Interviewer: The site is a mostly helical surface of an HPt domain-containing protein from Clostridia, where charged side chains sit among aromatic rings and small residues. How does an antibody Fv satisfy such a mixture?

The target sequence is: MFAQDEGFASLGKCLADGDLRNAFDVAHTLKGVAGNLGLTPMFNTISDIVEPLRAGTDKDTAENYKKLLDELEFFKKCI

The starting heavy chain (HC) and light chain (LC) are: VH: EVQLQQSGAELVKPGASVKLSCKASGYTFTKHYMYWVKQRPGQGPEWIGEIDAVDDSTKFNEKFKSKATLTVDKSSSTAYIQLSSLTSEDSAVYYCSSEGFYDDSGQGVDYWGQGTTLTVSS VL: DVVMTQTPKFLLVSAGDRVTITCKASQSVSKAVAWYQQKPGQSPKLLIYYASNRYTGVPDRFTGSGYGTDFTFTISAVQAEDLAVYFCQQQYSSPFTFGGGTKLEIK

This is the structural model for those sequences.
Amino acid sequence: MFAQDEGFASLGKCLADGDLRNAFDVAHTLKGVAGNLGLTPMFNTISDIVEPLRAGTDKDTAENYKKLLDELEFFKKCI
Amino acid sequence: EVQLQQSGAELVKPGASVKLSCKASGYTFTKHYMYWVKQRPGQGPEWIGEIDAVDDSTKFNEKFKSKATLTVDKSSSTAYIQLSSLTSEDSAVYYCSSEGFYDDSGQGVDYWGQGTTLTVSS
Amino acid sequence: DVVMTQTPKFLLVSAGDRVTITCKASQSVSKAVAWYQQKPGQSPKLLIYYASNRYTGVPDRFTGSGYGTDFTFTISAVQAEDLAVYFCQQQYSSPFTFGGGTKLEIK
């Protein structure tokens, strides 16, 4: 189930560890799932995490990860 | 090994549309962005736009936004560019180029197709 | 759009010469500049990314430097197989614009 996807925890760990290559891989996978499910708020927030990682930086990714987790909790309440 | 195999040369009339293809192999297609580049003889290349194969999201050079449509077929690992309302200004070589994971400097892996020559002639 | 102004447009040199090509961006692009080689009849090939990093398999004679708006690409000792058009691309902001190119010929 997407809401329990290990990717959300893995992304947090990669960002905390400064492992930007793996952070990108995890975030990009989550972006694809959110996009294909039509989960627009999470898709936009994940996209804001992906783009700095694609460019090789972690700029604003901690803030956007917190926002993503908030959006995930809201999504869980709706299902 | 990684390959981007582009479709063959096209000769088309003004006003028509054409769809060019770029078949990827040797890597996980959905982990990469696909760029399209236009190059006319004696001129520098022009970046047309990109599509993220994971979710079909796109970005465009505004110059090409009404001219080009980018799509992917994940099941065949193929990217497409459709060019509409063709004029002689669209005559060029069109390249696809794949980018995905970043390195320490933020650059992805760089692969290019062999190019497709489009000639628009009455 | 960021305009990449590339100079010179043409170089005729002897084997062993040092070649220097410059690109100036119309606004800062940080270090997000790539340099490509395009040999006659071939697609572009990445040589340098992020201003100064050599792509895998690229010989040491190819180097790049720069930050902000001014970028330099150098071939320390030109070889016959370096006959090509060279161009820069900024990768900082969409659209990711290219320079006009430099045609390098060997006497």

Designer: It begins with HC E50 and E99 paired with target R54, and HC D52 and D55 with target K31, while HC Y33 rests against target H28 and R54. Numbering is sequential along each chain. All structures and effects here come from computation, with nothing measured by experiment.

Interviewer: The first candidate has HC S105L and LC F96Y. What happens?

Designer: Predicted binding is improved, making this the current lead. Position 105 in CDR-H3 has no stable contact either way. The new tyrosine in CDR-L3 grazes target E51 and R54, where its hydroxyl may suit the charged surroundings, though neither edit is isolated.

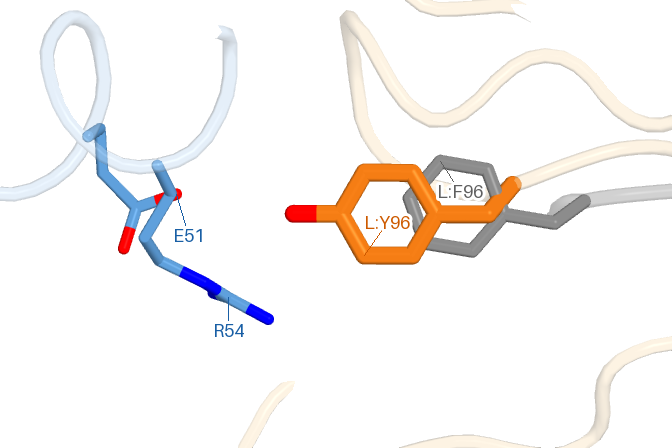
LC F96Y near target E51 and R54, with the old side chain gray, the new one orange and target residues blue. Here and below, any dashes link polar atoms that lie close in one sampled model; the text counts only contacts that most of the models share.

Interviewer: What about HC S57P with LC Y96M?

Designer: That comes out far behind in the prediction. Proline has no hydroxyl to keep the hydrogen bond from CDR-H2 to target K31, and methionine loses the tyrosine's light contacts. The pose shifts, and HC Y33 and V54 stop resting on target H28.

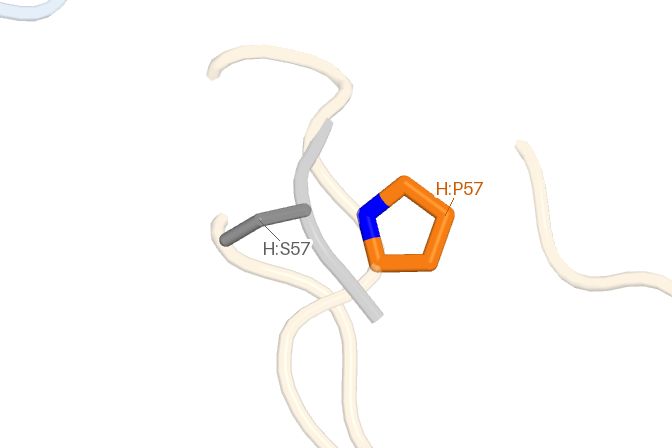
HC S57P, with the old binder overlaid on the new pose and no target residue close enough to draw.

Interviewer: And HC T30Y, V54I and F101L?

Designer: This candidate is more likely to bind, by the model, and becomes the current lead. Isoleucine keeps valine's contacts with target H28 and G32 and its backbone hydrogen bond to N36. Position 30 loses a faint touch on target H28, and position 101 leaves target R21, F24 and L53. The pose shifts, and the contacts don't explain the gain.

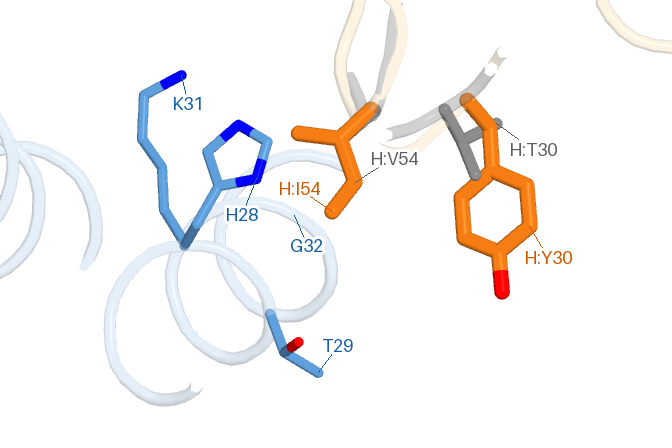
HC V54I and T30Y with target H28, T29, K31 and G32.

Interviewer: How do HC G100R and G108P fare with LC Y50F and Q91T?

Designer: Together they are predicted to be beneficial, and all carry forward. None of the old residues held a steady contact. Now the CDR-H3 arginine lies against target F24, forms a salt bridge with D25 and hydrogen-bonds to H28. LC F50 in CDR-L2 covers target A55 and G56, a plausible seat for a nonpolar ring. LC T91 brushes target R54 and A55, while HC P108 stays clear. HC L101 also settles onto target F24 and R54.

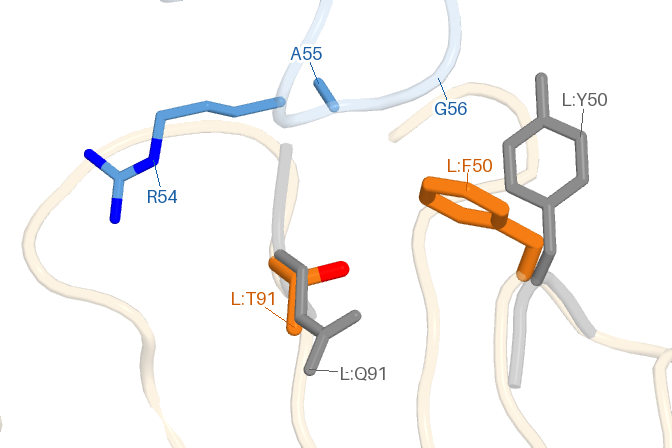
LC Y50F and Q91T by target R54, A55 and G56, with the old binder overlaid on the new pose.

Interviewer: Suppose we take HC D52Y and LC Y96K?

Designer: Predicted binding is sharply reduced, and the model cannot place the antibody reliably. In the current lead, HC D52 hydrogen-bonds to target H28 and pairs with K31, while LC Y96 hydrogen-bonds to target E51. Losing that acid and putting lysine near target R54 could both hurt.

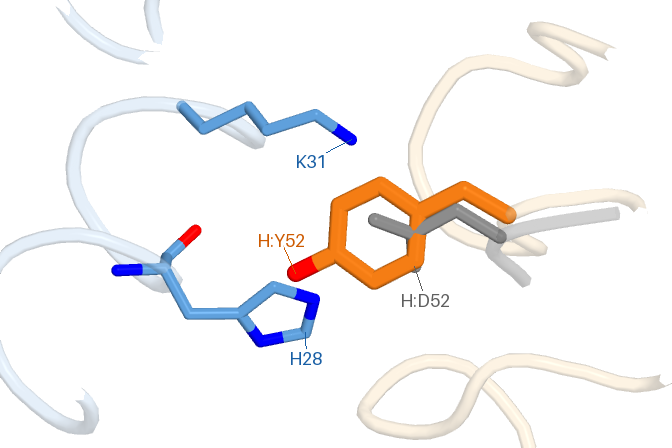
HC D52Y with target H28 and K31, the variant overlaid on the earlier pose.

Interviewer: What of HC L105S with LC F50Y and S94L?

Designer: They come out behind in the prediction. HC 105 loses its slight contact with target R21, and LC 94 touches nothing steadily either way. LC 50 lets go of target A55 and G56, perhaps because a hydroxyl fits that patch poorly.

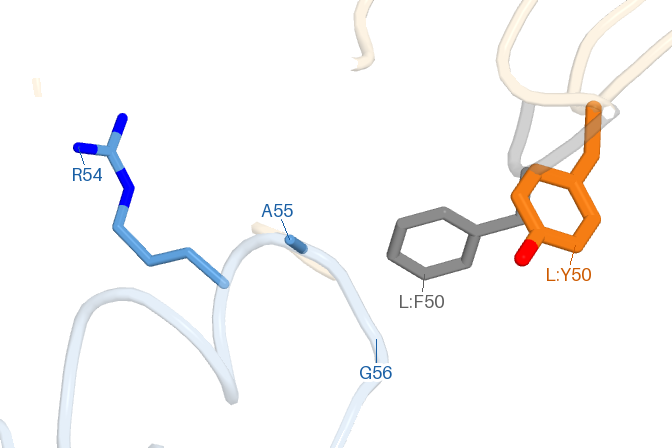
LC F50Y beside target R54, A55 and G56.

Interviewer: Then HC D104Y and LC Y92Q?

Designer: The pair is predicted to impair binding greatly. HC 104 loses a backbone hydrogen bond with target R21, and LC 92 gives up its ring contact with target A55. LC A32 also leaves that alanine, and LC Y96 loses its bond to target E51, suggesting a wider loosening.

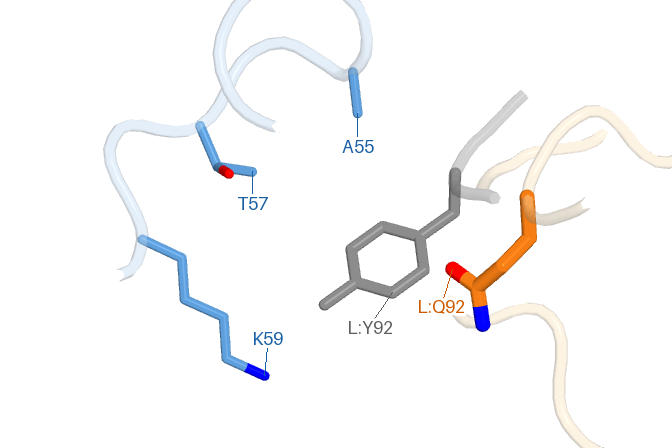
LC Y92Q near target A55, T57 and K59.

Interviewer: What do HC D55Q and L101F do?

Designer: They make the antibody much less likely to bind, by the model. Glutamine reaches the backbone of target G32 and touches F43, but being neutral, it cannot keep the salt bridge to K31. Hydrogen bonds from neighboring HC I54 and S57 also disappear. Phenylalanine keeps target F24 but loses R54.

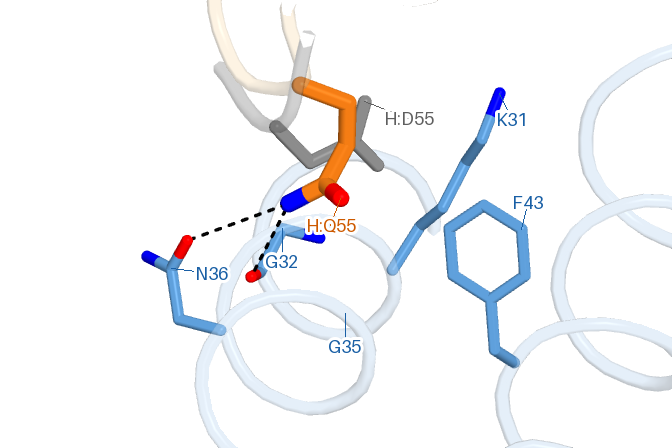
HC D55Q among target K31, G32, G35, N36 and F43.

Interviewer: How about HC Y30T with A53T?

Designer: That comes out ahead in the prediction and becomes the current lead. Neither position contacts the target steadily, before or after, so any effect is presumably indirect, perhaps through loop shape. HC Y33 gains a hydrogen bond to target H28, while HC R100 loses its contacts with target F24 and D25.

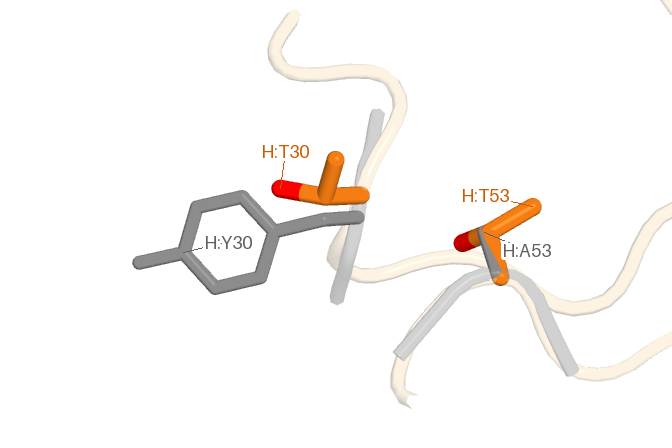
HC Y30T and A53T, with no target residue close enough to draw.

Interviewer: And HC S57D with Y102L?

Designer: These are predicted to be strongly deleterious. Aspartate turns the hydrogen bond with target K31 into a salt bridge and touches F43, but may crowd an already acidic loop. Leucine keeps target R21 while losing F24, which the tyrosine ring also covered.

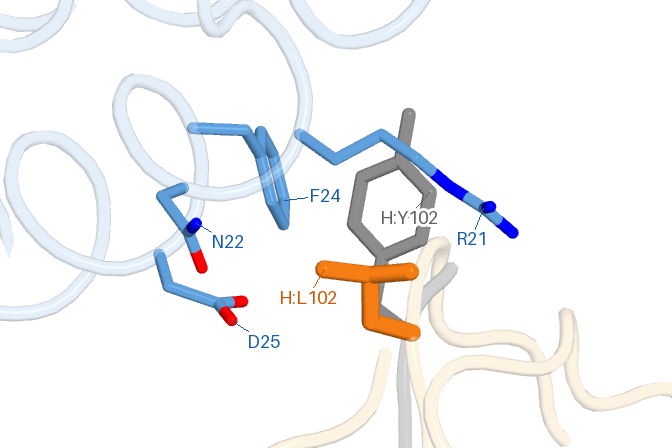
HC Y102L with target R21, N22, F24 and D25.

Interviewer: Where do HC D55Y and G106W leave things?

Designer: Far behind in the prediction, with no trustworthy arrangement of the complex. The aspartate paired with target K31 and touched F43, while the glycine only skimmed target R21. As with glutamine at HC 55, the lost charge is a suspect, though the added bulk could matter too.

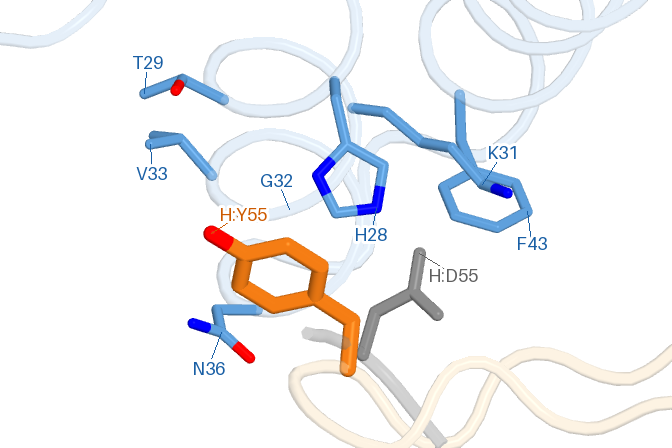
HC D55Y amid target H28, K31, G32, N36 and F43.

Interviewer: What happens with HC E99Y and Y102H plus LC S30A and F50L?

Designer: Predicted binding is reduced. Histidine trades target F24 for hydrogen bonds to D25 and the R21 backbone, but HC 99 loses its salt bridge to target R54. LC 50 retains only a light touch on target A55, and LC 30 drops its faint contact with target T57. The new bonds apparently don't compensate.

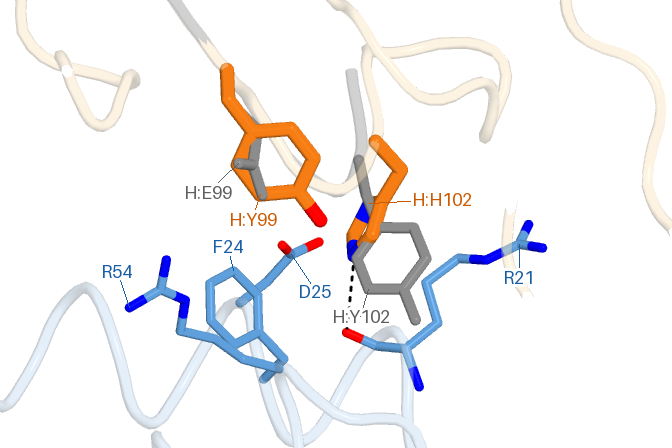
HC Y102H and E99Y with target R21, F24, D25 and R54.

Interviewer: Consider HC I54D and Y102S with LC F50Y and T91S.

Designer: That candidate is far less likely to bind, by the model, and its placement is uncertain. The old side chains met target H28 and G32, R21 and F24, A55 and G56, and, lightly, A55, respectively. Every replacement is more polar, which may weaken several nonpolar contacts at once.

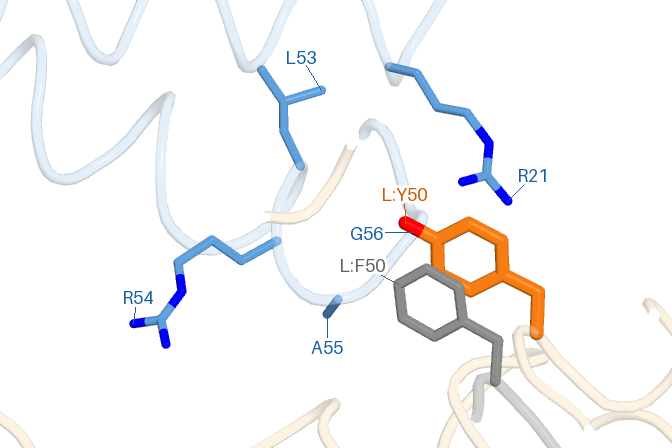
LC F50Y with target R21, L53, R54, A55 and G56.

Interviewer: What about HC Y102V and D103K with LC Y92W and Y96R?

Designer: They are predicted to impair binding severely. Tryptophan sits more firmly on target A55, T57 and K59, and lysine swaps a graze of target R21 for contact with N22. But valine loses target R21 and F24. Arginine gives up the hydrogen bonds to target E51 and R54 and brings positive charge near R54, probably causing repulsion.

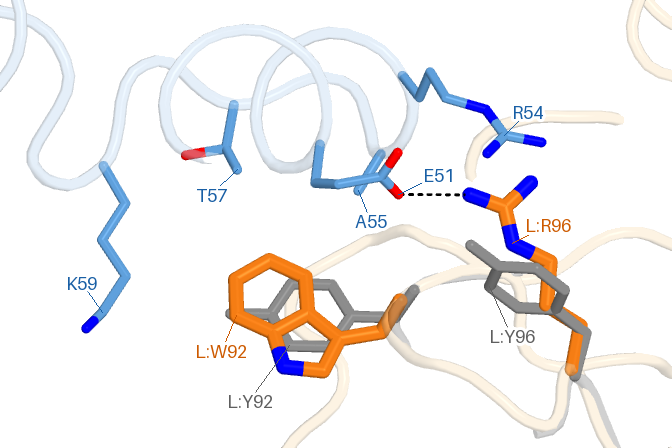
LC Y92W and Y96R near target E51, R54, A55, T57 and K59.

Interviewer: And HC Y33K, L101S and Y102H?

Designer: Predicted binding is greatly reduced, with no dependable pose. HC Y33 in CDR-H1 spanned target H28 and R54, HC L101 met target F24 and R54, and HC Y102 covered target R21 and F24. The edits remove much of that nonpolar surface and add positive charge near basic residues, either of which could contribute.

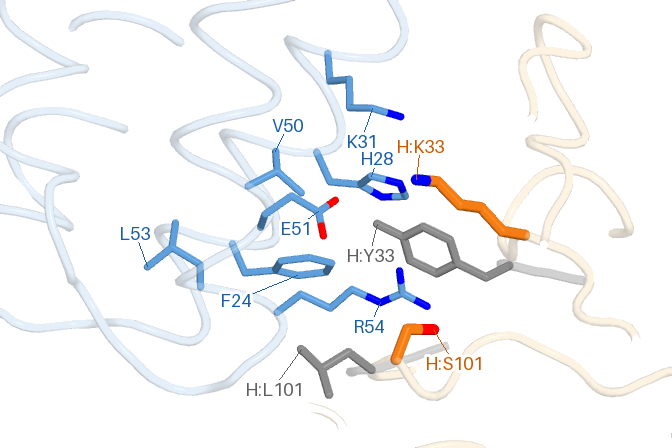
HC L101S and Y33K by target F24, H28, K31 and R54, the variant overlaid on the earlier pose.

Interviewer: How do HC E50Y and Y102W fare?

Designer: They come out far behind in the prediction. Tryptophan keeps target R21 and F24 and adds L20. Tyrosine hydrogen-bonds to target E51 and leans on R54, but the salt bridge to R54 is gone, as is the bond from HC Y33 to target H28. Extra ring contact seems a poor substitute.

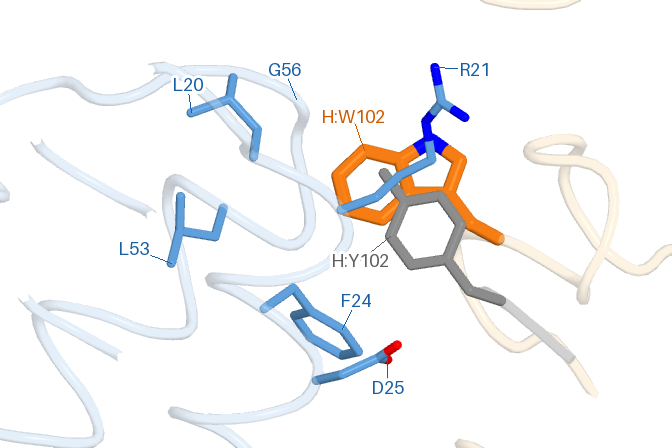
HC Y102W with target L20, R21, F24, D25, L53 and G56.

Interviewer: What of HC Y102F and G106Y with LC Y96F?

Designer: The combination is predicted to be deleterious. HC 106 goes from skimming target R21 to resting on it with a backbone hydrogen bond, but HC 102 loses target F24. Without its hydroxyl, LC 96 still touches target R54 but no longer hydrogen-bonds to it or to E51, a plausible cost.

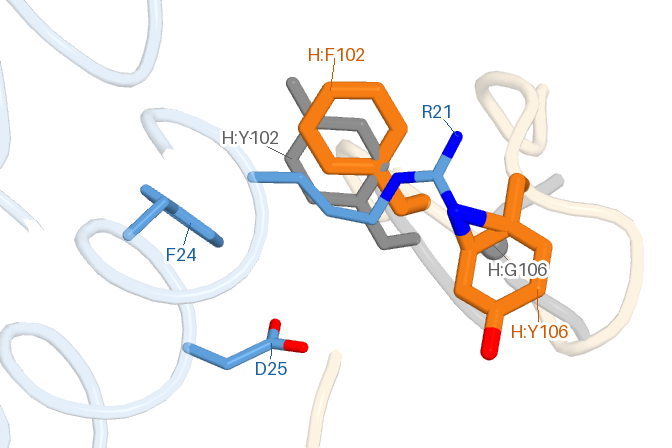
HC Y102F and G106Y by target R21, F24 and D25.

Interviewer: Which design is best overall?

Designer: The ninth candidate, which comes out far ahead of the start in the prediction and has a confidently modelled interface. It carries HC A53T, V54I, G100R, F101L, S105L and G108P, with LC Y50F, Q91T and F96Y.

Its sequences are: VH: EVQLQQSGAELVKPGASVKLSCKASGYTFTKHYMYWVKQRPGQGPEWIGEIDTIDDSTKFNEKFKSKATLTVDKSSSTAYIQLSSLTSEDSAVYYCSSERLYDDLGQPVDYWGQGTTLTVSS VL: DVVMTQTPKFLLVSAGDRVTITCKASQSVSKAVAWYQQKPGQSPKLLIYFASNRYTGVPDRFTGSGYGTDFTFTISAVQAEDLAVYFCQQTYSSPYTFGGGTKLEIK

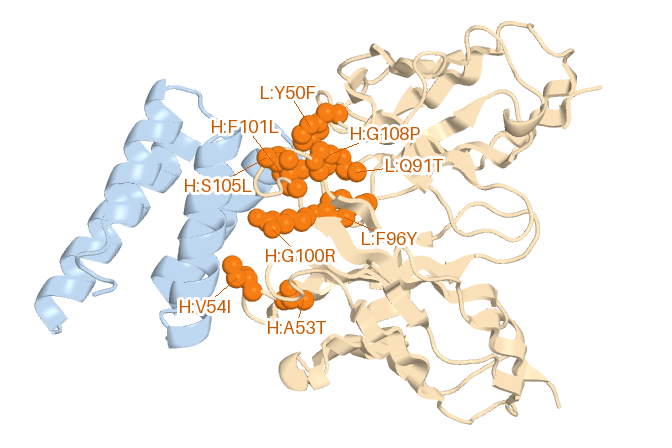
The final complex, with the target pale blue, the binder pale orange and side chains that differ from the start as orange spheres.

Interviewer: So what does this target want from a binder?

Designer: Edits always come in groups, so individual preferences are inferences. The predictions favor acids at HC 50 and 99 for target R54, and at HC 52 and 55 for target K31, supported by serine at HC 57. Around these they favor HC Y33 and I54 against target H28, HC L101 and Y102 over target F24, and LC F50 on target A55 and G56. LC 96 appears to want tyrosine, whose hydroxyl reaches target E51 and R54.

They argue against replacing those acids with neutral residues, adding positive charge beside target R54, or making the nonpolar contacts more polar. Every candidate that replaces HC Y102 also falls behind in the prediction, even when it gains new contacts.